Side chain choices in a minibinder for a DUF4258 protein

The target, a DUF4258 domain-containing protein from Bacillota: MITIELLRNLYKKDAVFLTQHVIERCKQRGIRPIQIRQAVMNGEIIEDYPEDFPHPSCLVLGFPPPGLPLHTVIGSDGKTAKVITAYYPDSDKWDVDMKKRKEK

The starting binder, 66 residues long: SIIKKLVKKAEKLLKELAKYSPEYANFYKKLFEQAKKEGSEKDLKIVIKWLKRSIKNFKKIEKMAQ

The site lies in the target's loops. One stretch offers Phe63 and the largely nonpolar run of Pro65, Pro66, Gly67, Leu68 and Pro69. Another mixes hydrophobic Val96 and Met98 with charged Asp95, Asp97 and Lys102. The binder meets these loops with its second and third helices.

All structures and binding outcomes here are computed rather than measured. Each mutant is made from the running best, initially the starting binder, and compared with it. Swaps are always in the binder.

Q: Binder Tyr24 lies against target Pro66, Gly67 and Leu68, and binder Phe27 against target Leu68 and Pro69. The binder's Ser54 hydrogen-bonds to the Pro66 backbone, while its Phe58 rests on that proline. What happens with Tyr24Asp, Phe27Tyr, Ser54Ala and Phe58Tyr together?

A: Predicted binding is weaker, and the mutant cannot be placed reliably on the target. Trading a ring for a charge beside a nonpolar loop may hurt, as may losing the serine hydroxyl, but no single swap can be blamed.

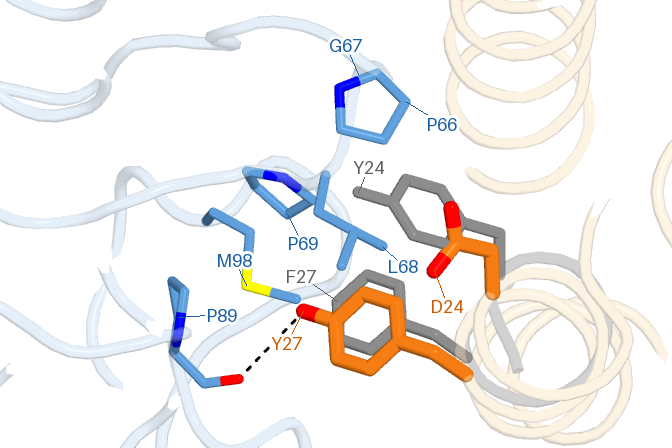
Phe27Tyr and Tyr24Asp, with old side chains in gray, new ones in orange, and target residues, including Pro66, Leu68 and Pro69, in blue. Each close-up shows one of several predicted models, with close polar atoms joined by dashes; the text counts only contacts that most of the models share.

Q: Binder Tyr28 hydrogen-bonds to the backbone of target Gly67 and touches target Pro69. What does Tyr28Trp do?

A: It weakens predicted binding. No dependable model of the complex emerges, so we can only infer that the bulkier indole fits poorly against this loop.

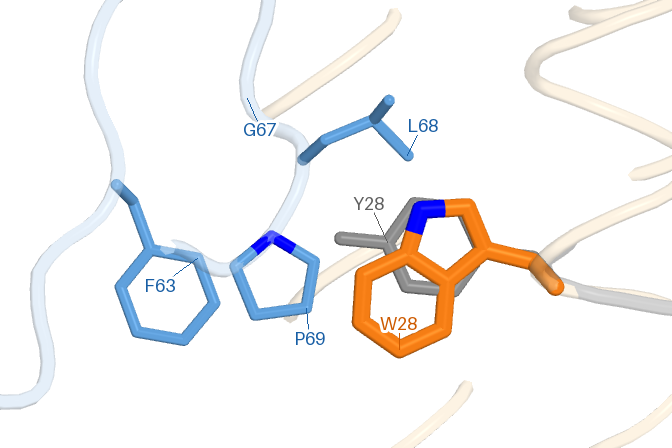
Tyr28Trp, laid onto the earlier design's pose, near target Gly67, Leu68 and Pro69.

Q: At the other loop, binder Gln34 touches target Val96 and hydrogen-bonds to target Lys102. How does Gln34Ser fare?

A: Binding is predicted to be weaker, with the binder's position uncertain. Serine can form hydrogen bonds too, but is probably too short to reach the lysine or cover the valine.

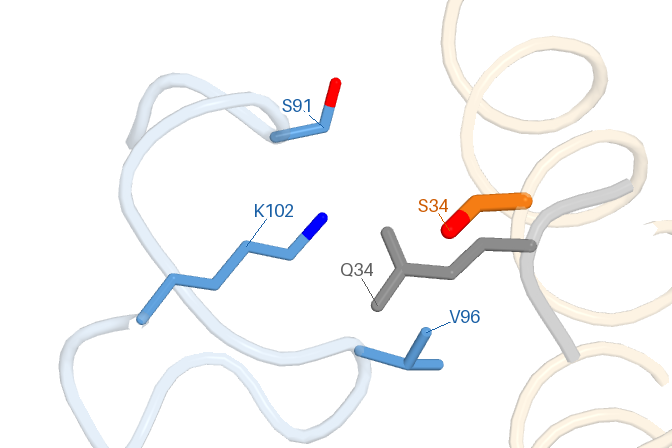
Gln34Ser beside target Ser91, Val96 and Lys102.

Q: Return to binder Tyr24, which spans target Pro66, Gly67 and Leu68. What follows from Tyr24Met alone?

A: Weaker predicted binding follows, without a trustworthy arrangement of the two chains. Methionine is hydrophobic, but its flexible side chain may be a poor substitute for a flat ring lying along a loop.

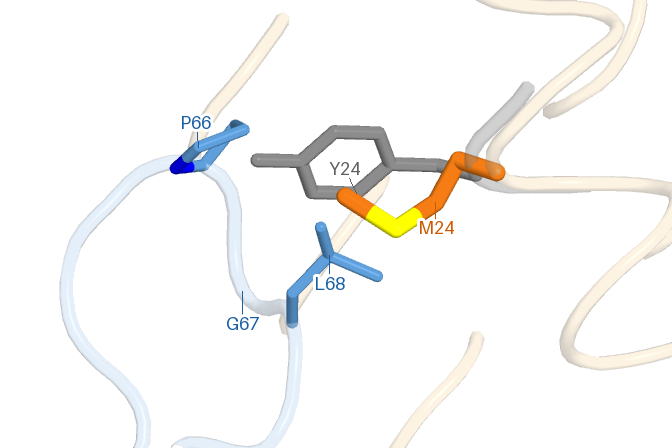
Tyr24Met with target Pro66, Gly67 and Leu68.

Q: Tyr28Phe removes the hydroxyl from the binder residue that bonds to the backbone of target Gly67 and leans on target Pro69. What would you expect?

A: Predicted binding is about the same, and the starting binder remains the running best. The hydrogen bond goes, but the new ring contacts target Leu68 as well as Pro69, and binder Leu31 now reaches target Ser91. The added packing may offset the lost bond. Set beside tryptophan, this suggests that ring size matters more here than the hydroxyl.

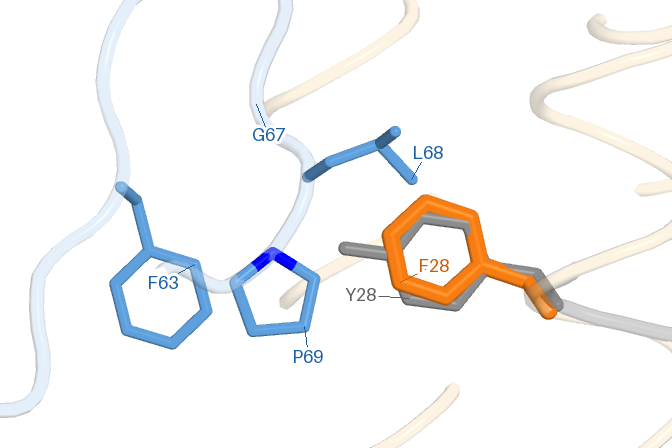
Tyr28Phe among target Phe63, Gly67, Leu68 and Pro69.

Q: Next door, binder Phe27 presses against target Leu68 and Pro69. What is the effect of Phe27Leu?

A: The mutant has weaker predicted binding, and its placement is unreliable. Leucine keeps the nonpolar character but offers less surface, so it probably covers these residues less well.

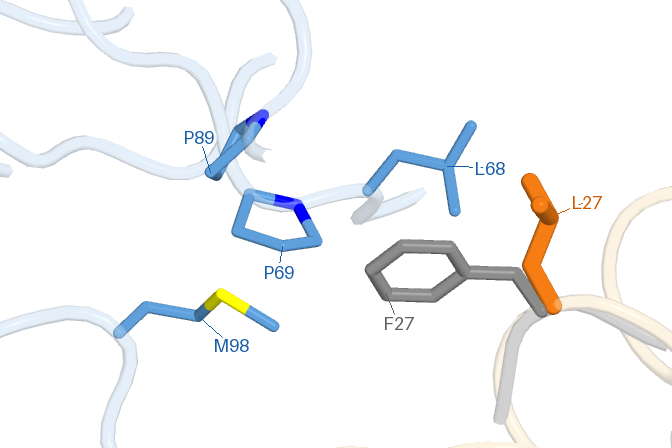
Phe27Leu, superimposed on the earlier design's pose, with target Leu68, Pro69, Pro89 and Met98.

Q: Now combine Gln34Glu, Lys45Arg, Ile46Leu and Glu62Ala. Binder Gln34 meets target Val96 and Lys102, binder Ile46 touches target Asp97, and the binder's Lys45 and Glu62 make no lasting contact. Which way does this go?

A: Predicted binding is stronger, and this mutant becomes the running best with all four swaps. Binder Glu34 stays on Val96 and forms a salt bridge with Lys102, although it also sits near the negative charge of target Asp95. Binder Leu46 keeps the Asp97 contact, positions 45 and 62 still have no steady partner, and binder Leu31 gains a contact with Val96. The salt bridge is a plausible source of the gain, but no mutant isolates it.

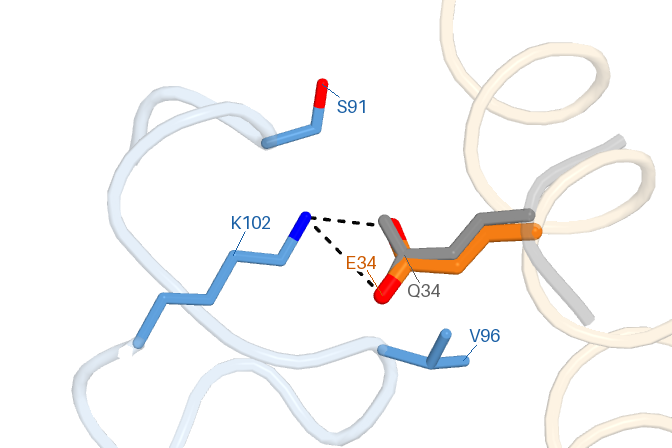
Gln34Glu near target Ser91, Val96 and Lys102.

Q: Binder Asp43, in the third helix, rests against target Val96. What comes of Asp43Tyr?

A: The swap strengthens predicted binding and is carried forward. The tyrosine contacts both Val96 and Asp97 of the target, while binder Trp50 loses touch with Val96. A ring probably covers this surface better than a small carboxylate, and removing a negative charge near the target's aspartates may also help.

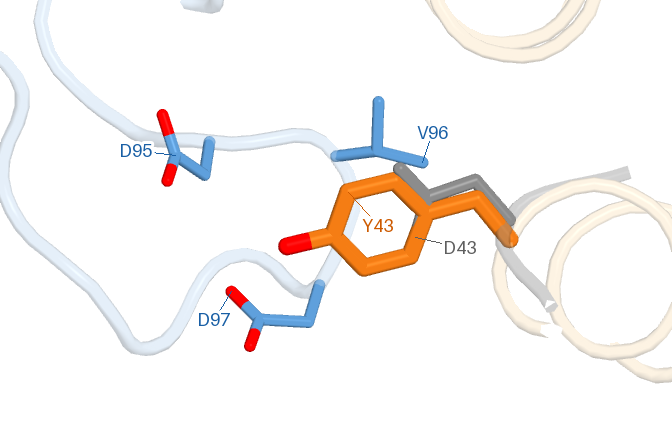
Asp43Tyr with target Asp95, Val96 and Asp97.

Q: Binder Leu31 now sits against target Val96 and Met98. Leu31Ile replaces it with its isomer. What is the result?

A: Predicted binding is much weaker. Isoleucine touches the same residues, and binder Trp50 even regains Val96, so the contacts do not explain the loss. Perhaps branching closer to the backbone suits the helix or the local packing less well.

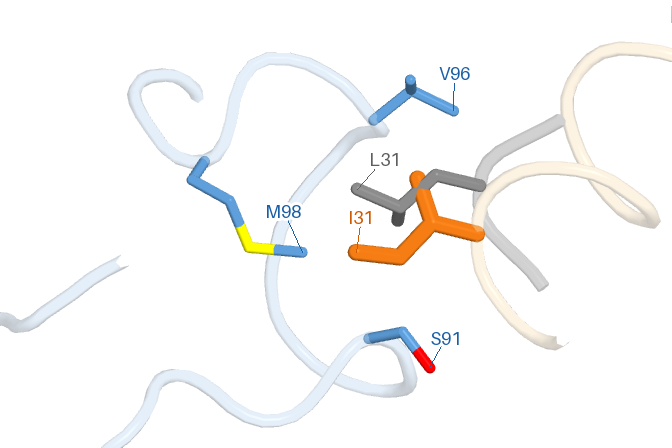
Leu31Ile beside target Ser91, Val96 and Met98.

Q: The binder's Tyr28 and Ser54 hydrogen-bond to the target backbone at Gly67 and Pro66, respectively. Its Tyr43 covers target Val96 and Asp97, and its Trp50 meets target Phe63, Asp97 and Met98. How do Tyr28Val, Tyr43Leu, Trp50Val and Ser54Tyr fare together?

A: They give far weaker predicted binding and no credible docked arrangement. Three aromatic side chains shrink while a small one grows large, which could leave gaps in some places and crowding in another. Their separate shares cannot be read from this mutant.

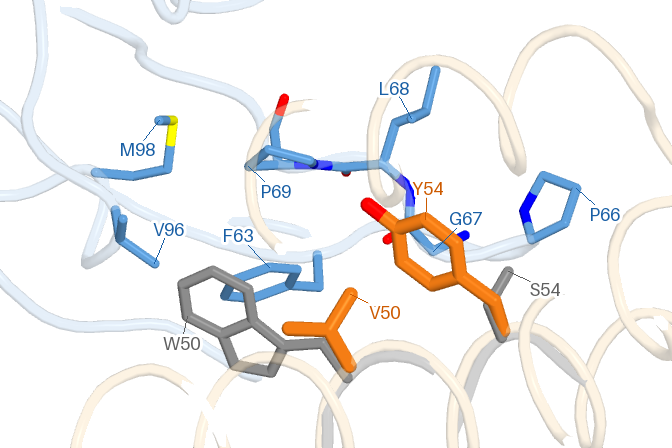
Ser54Tyr and Trp50Val, laid onto the earlier design's pose, with target residues including Phe63, Pro66, Val96 and Met98.

Q: Take Tyr43Leu by itself, replacing the ring that lies on target Val96 and Asp97. What happens?

A: Binding is predicted to weaken. Leucine keeps Val96 but not Asp97, and binder Glu34 is no longer close to target Asp95. Any relief from that repulsion seems too small to make up for losing the ring.

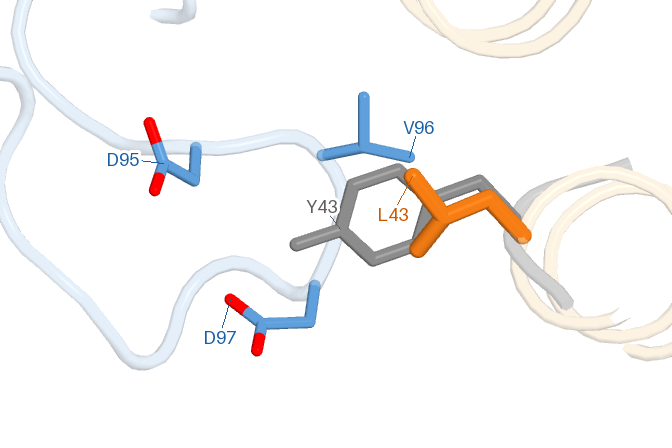
Tyr43Leu near target Asp95, Val96 and Asp97.

Q: Starting from the same tyrosine on target Val96 and Asp97, what about Tyr43Met?

A: Here predicted binding is much weaker, and the complex cannot be modelled with confidence. Hydrophobicity alone appears insufficient, and methionine's flexibility may explain why it does worse than leucine.

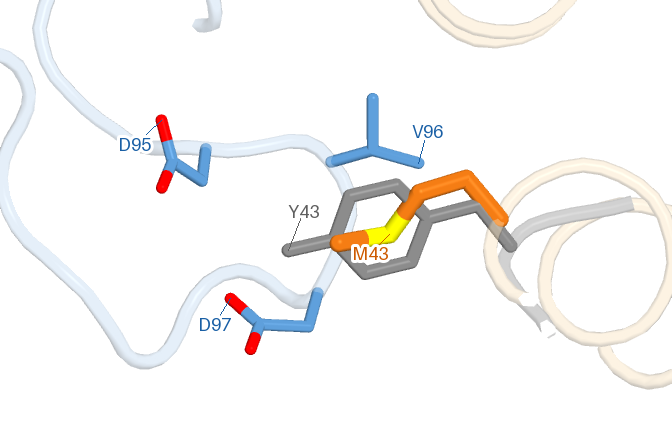
Tyr43Met alongside target Asp95, Val96 and Asp97.

Q: Binder Asn57 touches target Pro65 and Pro66 and hydrogen-bonds to the Pro66 backbone. Where does Asn57Asp take us?

A: To stronger predicted binding and a new running best. Aspartate stays against both prolines but loses the hydrogen bond, having no side-chain donor for a backbone carbonyl. The contacts leave this gain unexplained.

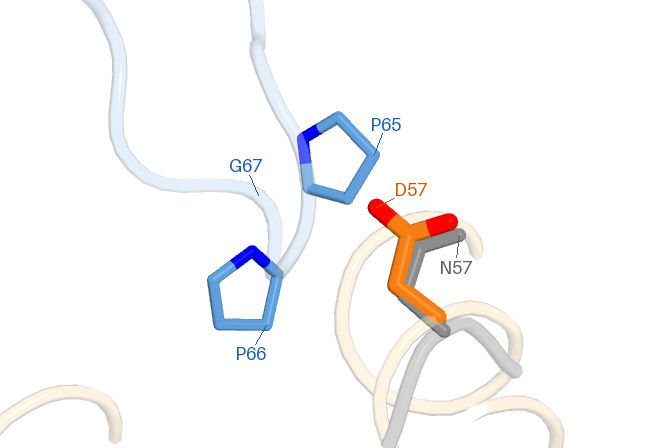
Asn57Asp with target Pro65, Pro66 and Gly67.

Q: Binder Tyr43 still contacts target Val96 and Asp97. How does Tyr43His compare?

A: Predicted binding is essentially unchanged, and the running best keeps tyrosine. Histidine touches only Val96, just as leucine does, so the Asp97 contact is unlikely to be decisive. A flat aromatic ring is what tyrosine and histidine share and what aspartate, leucine and methionine lack, which makes it the likelier requirement.

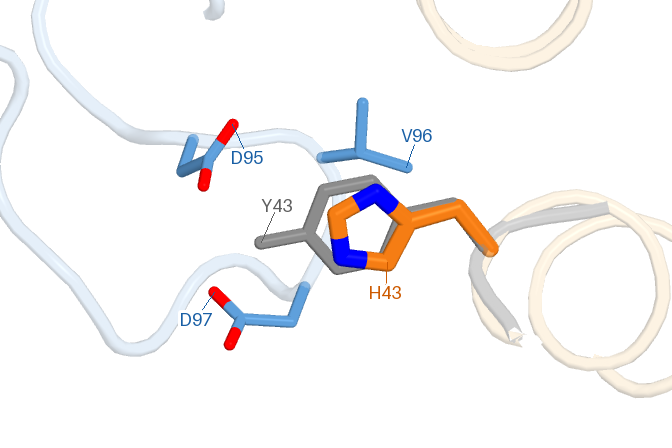
Tyr43His beside target Asp95, Val96 and Asp97.

Q: Consider Tyr24Asp, Leu46Ile, Asp57Asn and Met64Gln. Binder Tyr24 lies along target Pro66 to Leu68, binder Leu46 meets target Asp97, and binder Asp57 touches target Pro65 and Pro66. Binder Met64 has no regular partner. What is the combined effect?

A: Predicted binding becomes far weaker. In the binder, Asp24 retains only Leu68, Ile46 merely grazes Asp97, and Gln64 remains unengaged. Asn57 recovers its bond to Pro66 but leaves Pro65, and binder Ile61 loses Pro66. Uncovering the proline loop probably contributes, since every mutant lacking Tyr24 does worse, but this one also undoes the favorable Asn57Asp, so the cause may be shared.

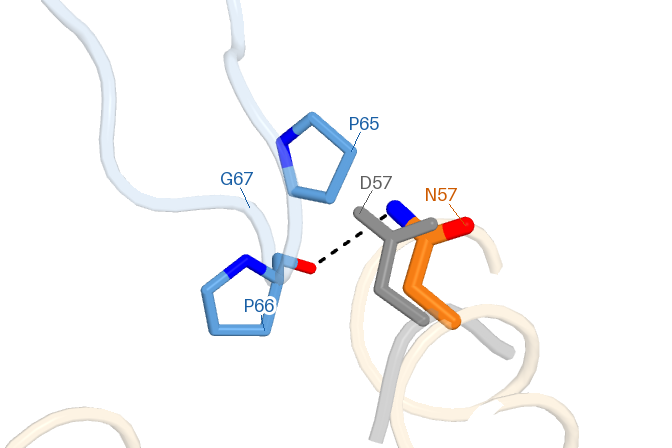
Asp57Asn near target Pro65, Pro66 and Gly67.

Q: Binder Phe58 rests on target Pro66. What does Phe58Leu bring?

A: It brings much weaker predicted binding. Leucine still touches Pro66, so the contacts alone offer no explanation. Aromatic faces often pair well with proline rings, and leucine may be unable to reproduce that interaction.

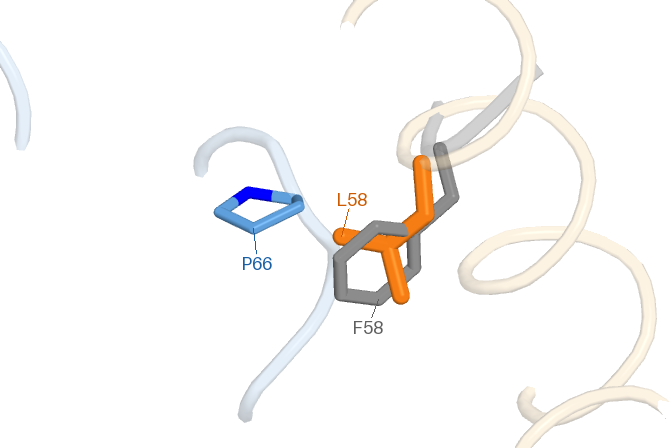
Phe58Leu with target Pro66.

The overall best is the mutant that adds Asn57Asp to Asp43Tyr and the group of Gln34Glu, Lys45Arg, Ile46Leu and Glu62Ala. Its predicted binding is much stronger than the starting binder's, and its interface is modelled with confidence.

Its sequence: SIIKKLVKKAEKLLKELAKYSPEYANFYKKLFEEAKKEGSEKYLRLVIKWLKRSIKDFKKIAKMAQ

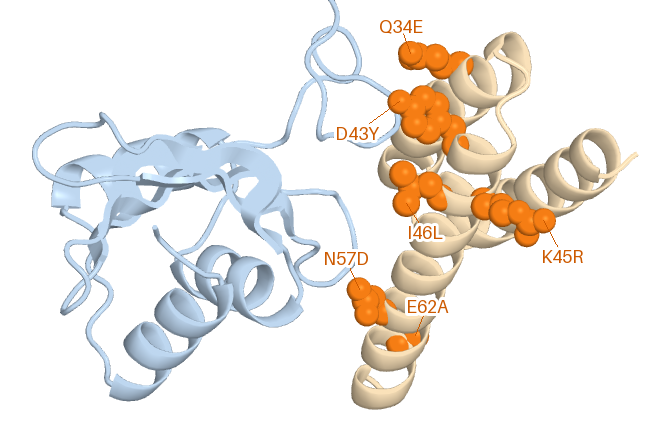
The whole final complex, with the target in pale blue, the binder in pale orange and side chains that differ from the start as orange spheres.

Along the target's proline-rich loop, the predictions favor aromatic binder residues: tyrosine at 24, phenylalanine at 27 and 58, and either at 28. They also prefer aspartate to asparagine at 57, despite the lost hydrogen bond. Binder Trp50 bridges the two loops, with Arg53 on target Phe63 and binder Ser54 and Ile61 at target Pro66, though none of these four is tested alone.

Around target Val96, the predictions favor leucine at binder position 31 and a flat ring, tyrosine or histidine, at 43. Position 34 seems to need a polar side chain long enough to reach target Lys102. Glutamate there and leucine at 46 are supported only as part of a group.

The predictions argue against methionine at 24 or 43, leucine at 27, 43 or 58, tryptophan at 28, isoleucine at 31 and serine at 34. On these loops, side chain shape appears to matter beyond hydrophobicity, and even a swap that keeps the same neighbors can sharply weaken predicted binding.